# Designing a minibinder for a cyanobacterial helix-turn-helix protein

A phenylalanine on a loop between helices offers a binder both a ring to lean on and a backbone to pair with. It belongs to our target, a helix-turn-helix domain protein from a cyanobacterium.

The target sequence: MTTEIINKNGKDYAVIPYDFYQKLIEDAEMLADIKAYDTAKNKSEETFPFEVVDSICLKGENPIKVYRQYRGISIIELSKKTKIDVQELEKIENNIYIATQKNLEKIAENLKIDLDMIT

The starting binder, 73 residues long: SKAREEETLRLVAPLLKQLHAVAGNKAAQRKILDEFEKKHPALYAQQFPDDGELKPSGVKMMMKAMQLLKAEQ

That phenylalanine is target F48. The binder's loop at positions 53 to 55 runs alongside it, while the binder's first and fourth helices cover nearby hydrophobic residues, including target F50, V53 and M117. Every structure and binding effect here is a computed prediction, however plausible, and none has been measured.

Each round makes changes to the parent, the best binder so far.

Round 1. In Q46E/L54I/K60E, binder Q46 grazes target D33, L54 pairs its backbone with target F48, and K60 forms salt bridges with target D114 and D116. The variant ranks about the same, so the parent stays. I54 keeps the pairing and adds target F50, E46 has no steady partner, and E60 faces like charges. Either those bridges matter little or another change offsets their loss.

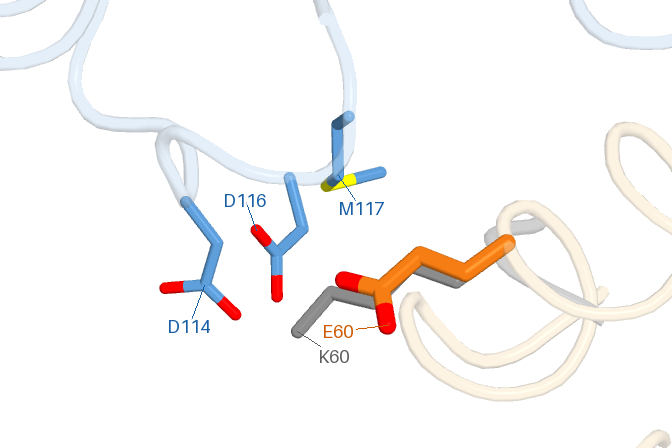
K60E beside target D114, D116 and M117, with the old side chain gray, the new one orange and the target's residues blue. Here and below, any dashes link polar atoms that lie close in one sampled model; a bond that most other predictions lack is treated as absent in the text.

Round 2. E53R/L54F alters the loop, where binder E53 hydrogen-bonds to target T47 and L54 rests on target V53. The modelled interaction gets stronger, and this becomes the parent. R53 adds hydrogen bonds to target Y70 and the T47 backbone, while F54 covers both target F50 and V53. Arginine's reach and the larger ring could each contribute.

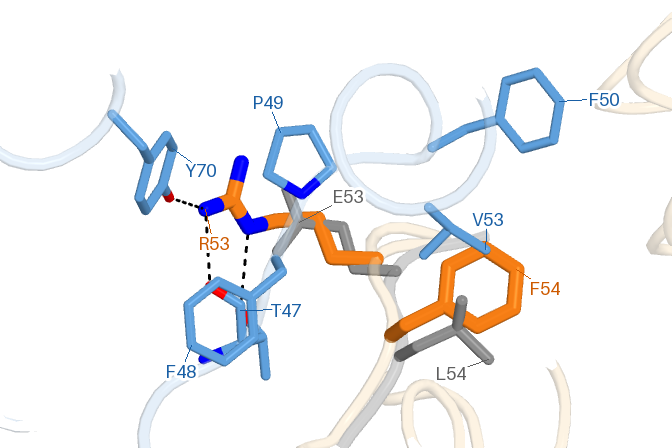
E53R/L54F with target T47, F48, P49, F50, V53 and Y70.

Round 3. K17L/K55R/K70A replaces three lysines: K17 brushes target L58, K55 hydrogen-bonds to the backbone of target A40, and K70 has no regular partner. The design ranks better, and all three carry forward. R55 keeps the bond and also lies against A40, while the other positions gain nothing. Such a small difference does not clearly explain the improvement.

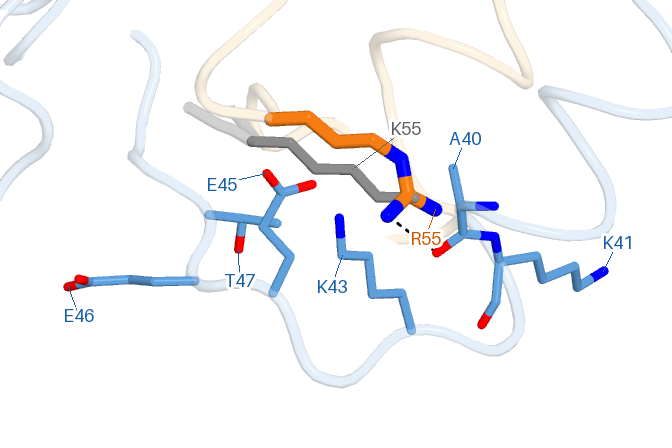
K55R beside target A40 and the stretch from K41 to T47.

Round 4. L19D/R55M changes the leucine on target F50 and the arginine on target A40. The modelled interaction gets much weaker. D19 leaves F50, M55 trades its hydrogen bond for contact with target E45, and binder H20 loses target D54. Putting a charge against an aromatic ring is a likely cost, though both changes remove contacts.

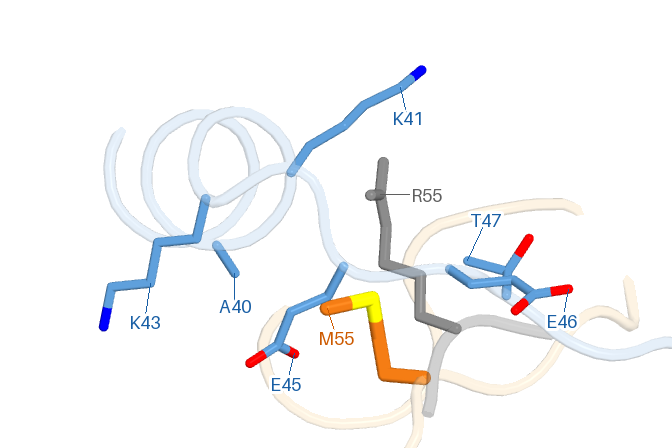
R55M with target A40, K43 and E45.

Round 5. Next is A23V/R53L/F54D. Binder A23 skims target D54, while R53 and F54 lie along target T47 to F50. This ranks far worse, with no reliable binding pose. Leucine cannot make arginine's side-chain hydrogen bonds, and aspartate probably suits the greasy patch under F54 poorly.

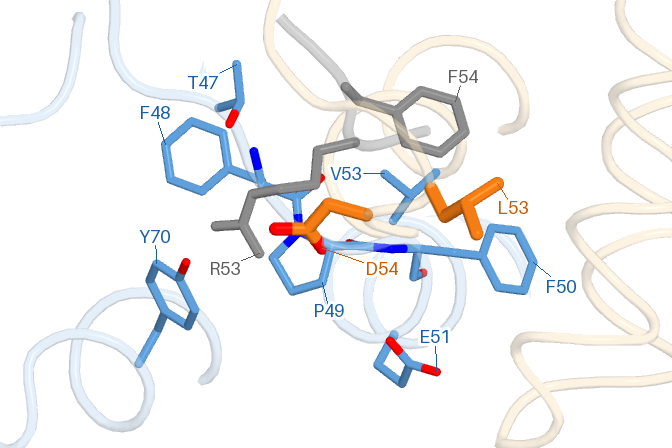
F54D/R53L laid onto the parent's pose, near target T47, F48, F50, V53 and Y70.

Round 6. K26G/M66I involves a salt bridge to target E51 and a methionine lying on target C57 and L58. The ranking holds level, and the parent is kept. G26 gives up the bridge and I66 retains only L58, suggesting that these outlying contacts are dispensable.

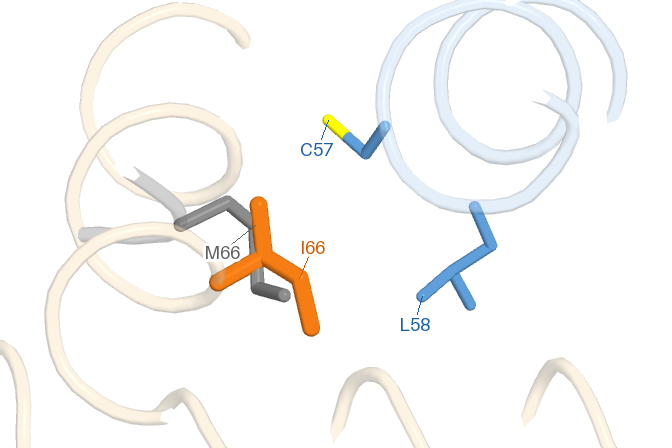
M66I beside target C57 and L58.

Round 7. R53E/F54H swaps the arginine bonded to target T47 and Y70 and the ring on target F50 and V53. The result ranks far worse, and the model cannot place the binder with confidence. Glutamate did hold a pose in the starting design, so suspicion falls on the polar histidine, or on the combination.

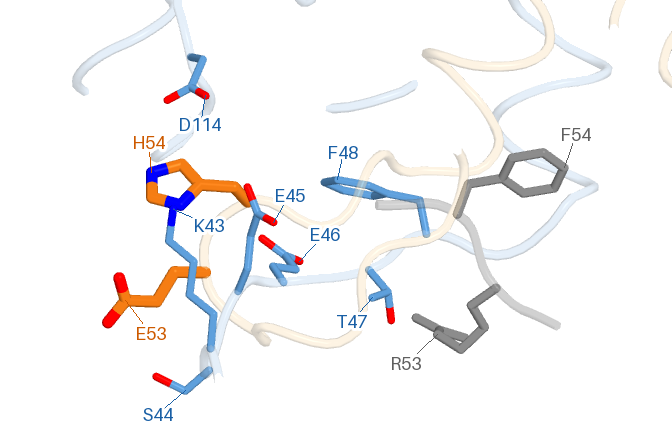
R53E/F54H laid onto the parent's pose, with target K43 to F48 and D114.

Round 8. With L19Y/R55D, the contacts in question are again target F50 and A40. The modelled interaction weakens sharply. Y19 still touches F50, and D55 swaps A40 for a salt bridge with target K43, but binder V59 comes off target V53. A bulkier residue at 19 may disturb the neighboring fit, and an acid at 55 may suit the acidic loop poorly despite its bridge.

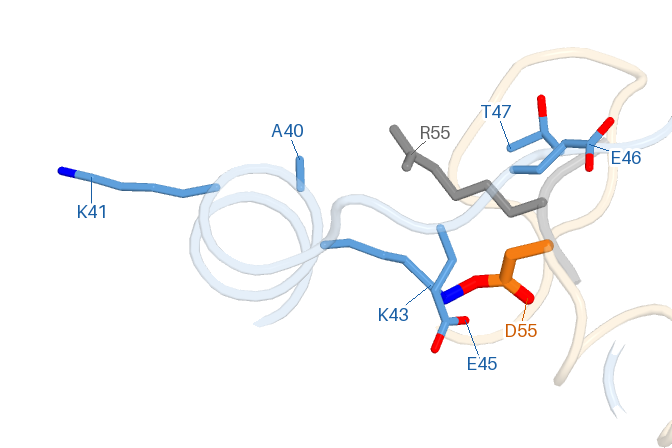
R55D with target A40, K43, E45 and E46.

Round 9. A42G/R53L/V59S changes an alanine close to target D33, the loop arginine on target T47, and a valine nestled among target F48, V53 and M117. It ranks far below the parent, and no dependable pose emerges. Serine would cover that hydrophobic patch poorly and glycine can loosen a helix, so the blame cannot go to R53L alone.

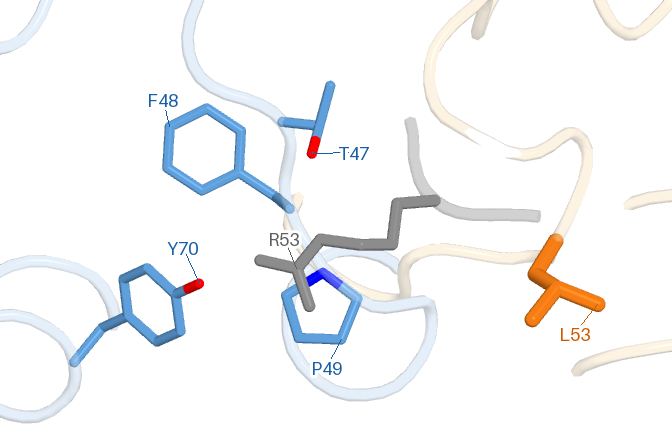
R53L laid onto the parent's pose, beside target T47, F48, P49 and Y70.

Round 10. L19F/A45L enlarges the side chains touching target F50 and Y37, respectively. The modelled interaction becomes much weaker. Both keep their partners, and binder H20 stops packing against target D54. Crowding is plausible, but the contacts say little about so large a drop.

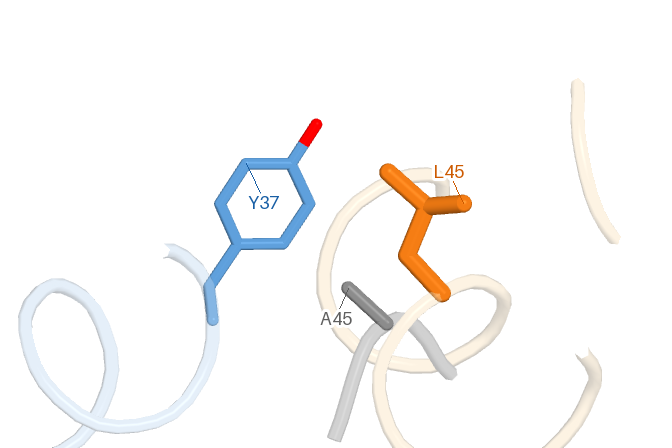
A45L against target Y37.

Round 11. R55K/M66I revisits the arginine on target A40 and the methionine on target C57 and L58. The ranking is essentially unchanged, and neither change is kept. K55 only skims target E45 to T47, I66 holds L58, and binder L17 settles onto L58 too. The bond to A40 appears optional, at least when position 55 stays positive.

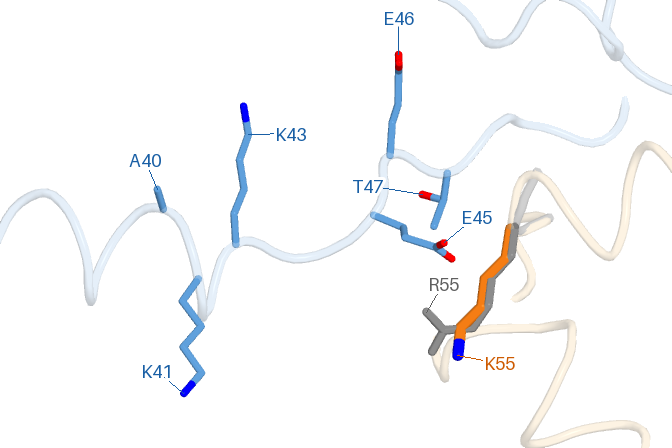
R55K with target A40, E45, E46 and T47.

Round 12. In Y44F/M62A, binder Y44 has no lasting target contact and M62 rests on target V53. The pair ranks better and becomes the parent. F44 still stays off the target, A62 just grazes V53 and C57, and binder M63 gains contact with target M117. The smaller residue may let its helix settle, or F44 may help within the binder's own fold.

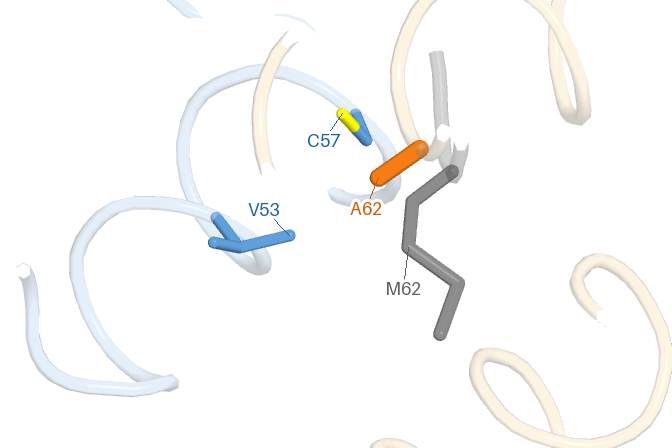
M62A beside target V53 and C57.

Round 13. L19D/D50Q pairs the leucine on target F50 with a loop aspartate that has no steady partner. The design ranks far worse and lacks a trustworthy pose. As in round 4, a charge where leucine covered a ring is the likely problem, though D50Q may contribute.

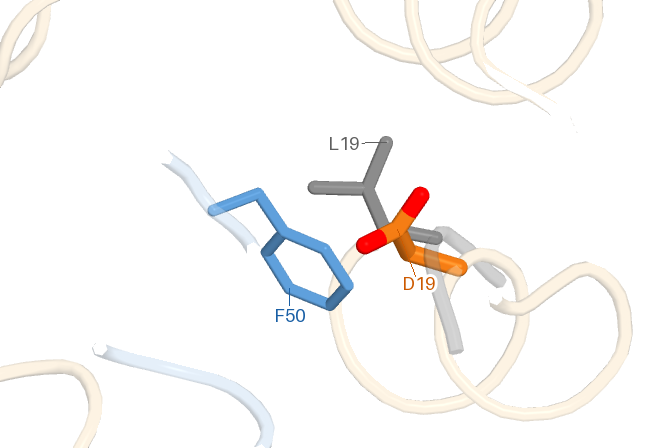
L19D laid onto the parent's pose, next to target F50.

Round 14. Q29N/R53L changes a glutamine lightly touching target F50 and E51, along with the arginine bonded to target T47 and Y70. The modelled interaction gets far weaker. N29 loses touch, and L53 rests on target T47 and P49 without hydrogen bonds. The binder shifts, losing its contacts with target D33 and Y37, which suggests that position 53 helps set its orientation.

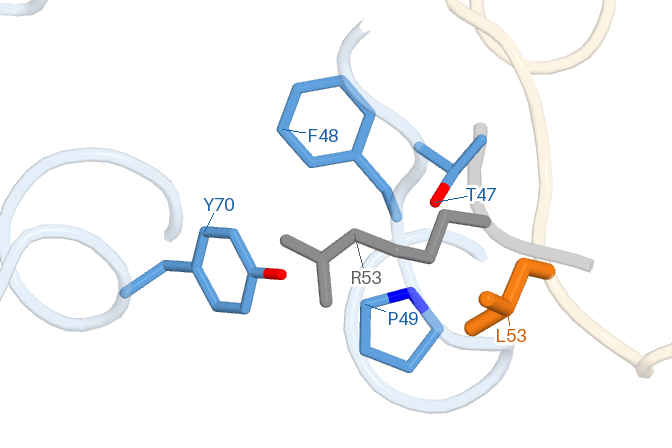
R53L with target T47, F48, P49 and Y70.

Round 15. R53E/V59Q/M63K takes that same arginine, the valine on target F48, V53 and M117, and a methionine on target C57 and M117. The variant ranks worse. E53 keeps a bond to target T47 but loses Y70, Q59 bonds to target Y67, and K63 reaches the backbone of target T119. These new polar links apparently do not repay the lost arginine and hydrophobic cover.

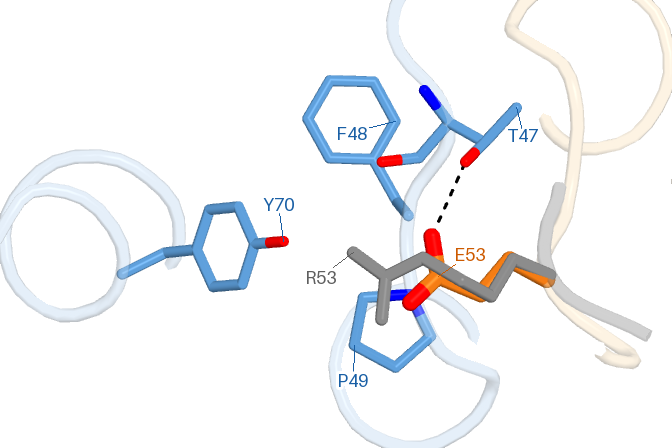
R53E beside target T47, F48, P49 and Y70.

Round 16. For A42V/Q46H, binder A42 starts at the fringe of target D33 and Y37, and Q46 sits on target A36. The modelled interaction stays about as strong, so the parent remains. V42 still only grazes its neighbors, H46 moves to target A40, and binder R4 loses its bridge to D33. This edge seems tolerant of rearrangement.

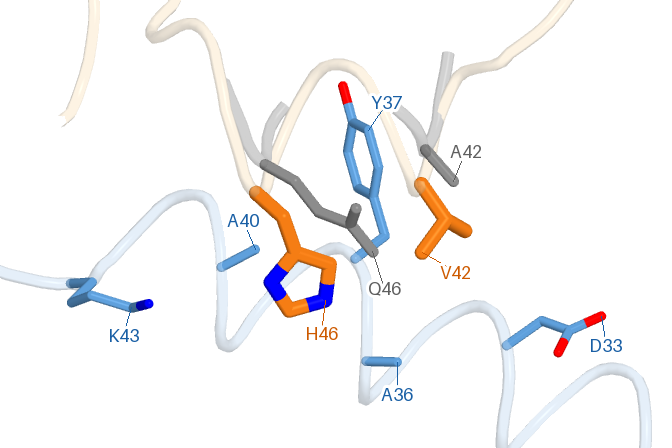
Q46H/A42V with target D33, A36, Y37, A40 and K43.

Round 17. F54H/R55K changes the ring on target F50 and V53 and the arginine that now links to target A40 and E45. The ranking falls steeply, with no convincing pose. Since R55K was tolerated in an earlier parent, histidine is the likelier cause: it is aromatic, but probably too polar here.

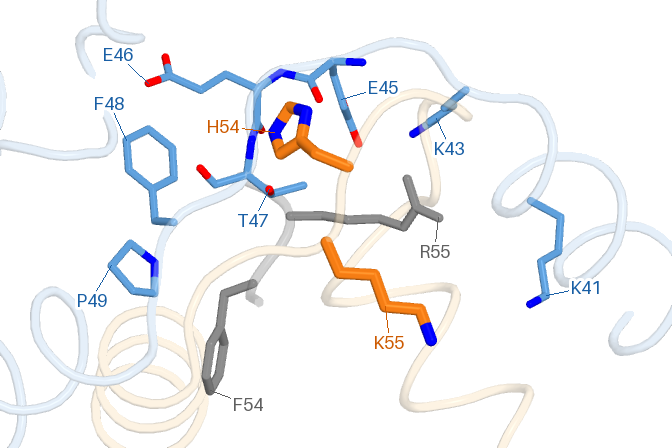
F54H/R55K laid onto the parent's pose, along target K41 to P49.

Round 18. In P49A/Q67K, the binder's P49 rests on target T47, and Q67 has no settled contact. The modelled interaction strengthens, and both changes carry forward. A49 now barely reaches T47, K67 hydrogen-bonds to the backbone of target T119, and binder M63 adds target I118. A better hold on the target's tail could explain the gain, as could a loop freed of proline's constraint.

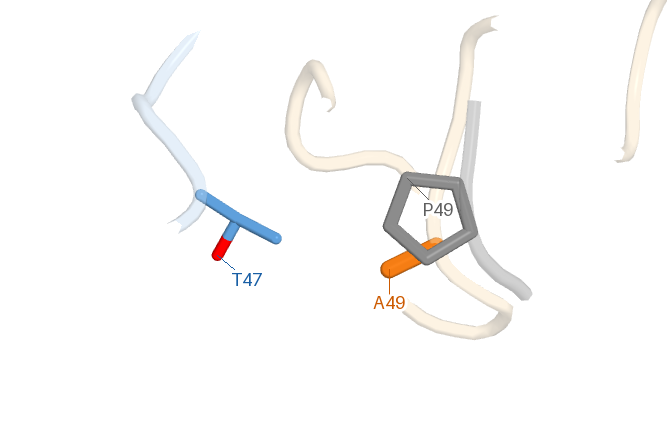
P49A beside target T47.

Round 19. Q46I/R53K changes the glutamine on target A36 and the arginine bonded to target T47 and Y70. It ranks level with the parent, which is retained. I46 stays on A36, while K53 lies on target T47 and F48 without the hydrogen bonds. A long, positive side chain may therefore matter more than those particular bonds.

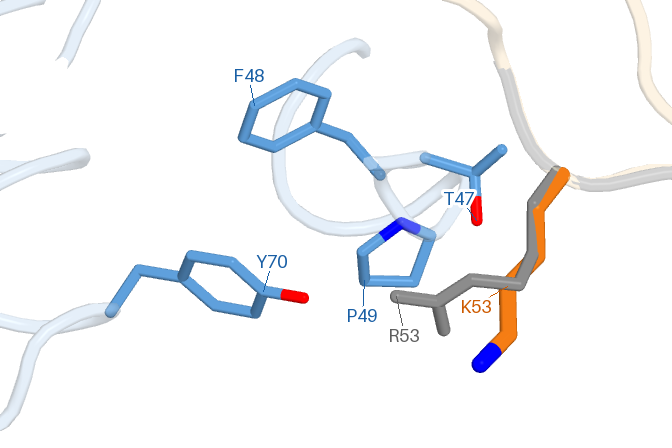
R53K with target T47, F48, P49 and Y70.

The best design comes from round 18. It carries K17L/Y44F/P49A/E53R/L54F/K55R/M62A/Q67K/K70A, ranks far better than the start, and has a confidently predicted interface.

Its sequence: SKAREEETLRLVAPLLLQLHAVAGNKAAQRKILDEFEKKHPALFAQQFADDGRFRPSGVKMAMKAMKLLAAEQ

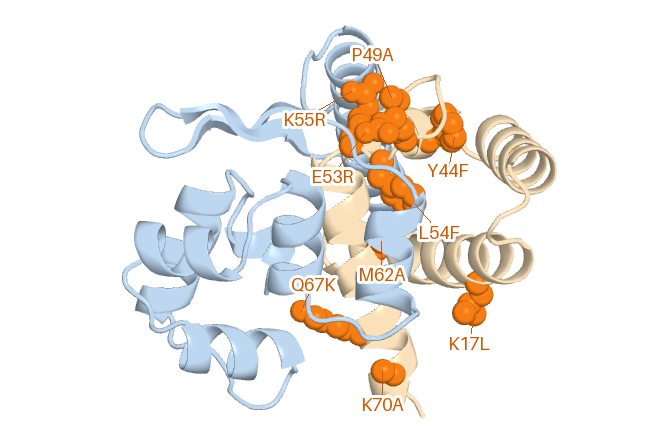
The final complex, with the target pale blue, the binder pale orange and the side chains that differ from the start as orange spheres.

So what does this target want? Changes always came in groups, so each preference is an inference. The predictions favor a binder loop paired with the backbone of target F48, with arginine or lysine at 53, a hydrophobic residue such as phenylalanine at 54 over target F50 and V53, and a positive residue at 55. Around that loop, they favor leucine at 19 against target F50, and hydrophobic V59 and M63 on the patch around target M117. A small residue at 62 and a lysine at 67, reaching the target's tail, also belong to improved designs.

The predictions disfavor leucine at 53, aspartate or histidine at 54, and either an acid or an aromatic ring at 19. Methionine or aspartate at 55, leucine at 45 and polar residues at 59 appear only in variants that rank worse. Binder positions 26, 46, 60 and 66 look more forgiving, so the modelled interaction seems to depend more on the loop and its hydrophobic neighbors than on outlying salt bridges.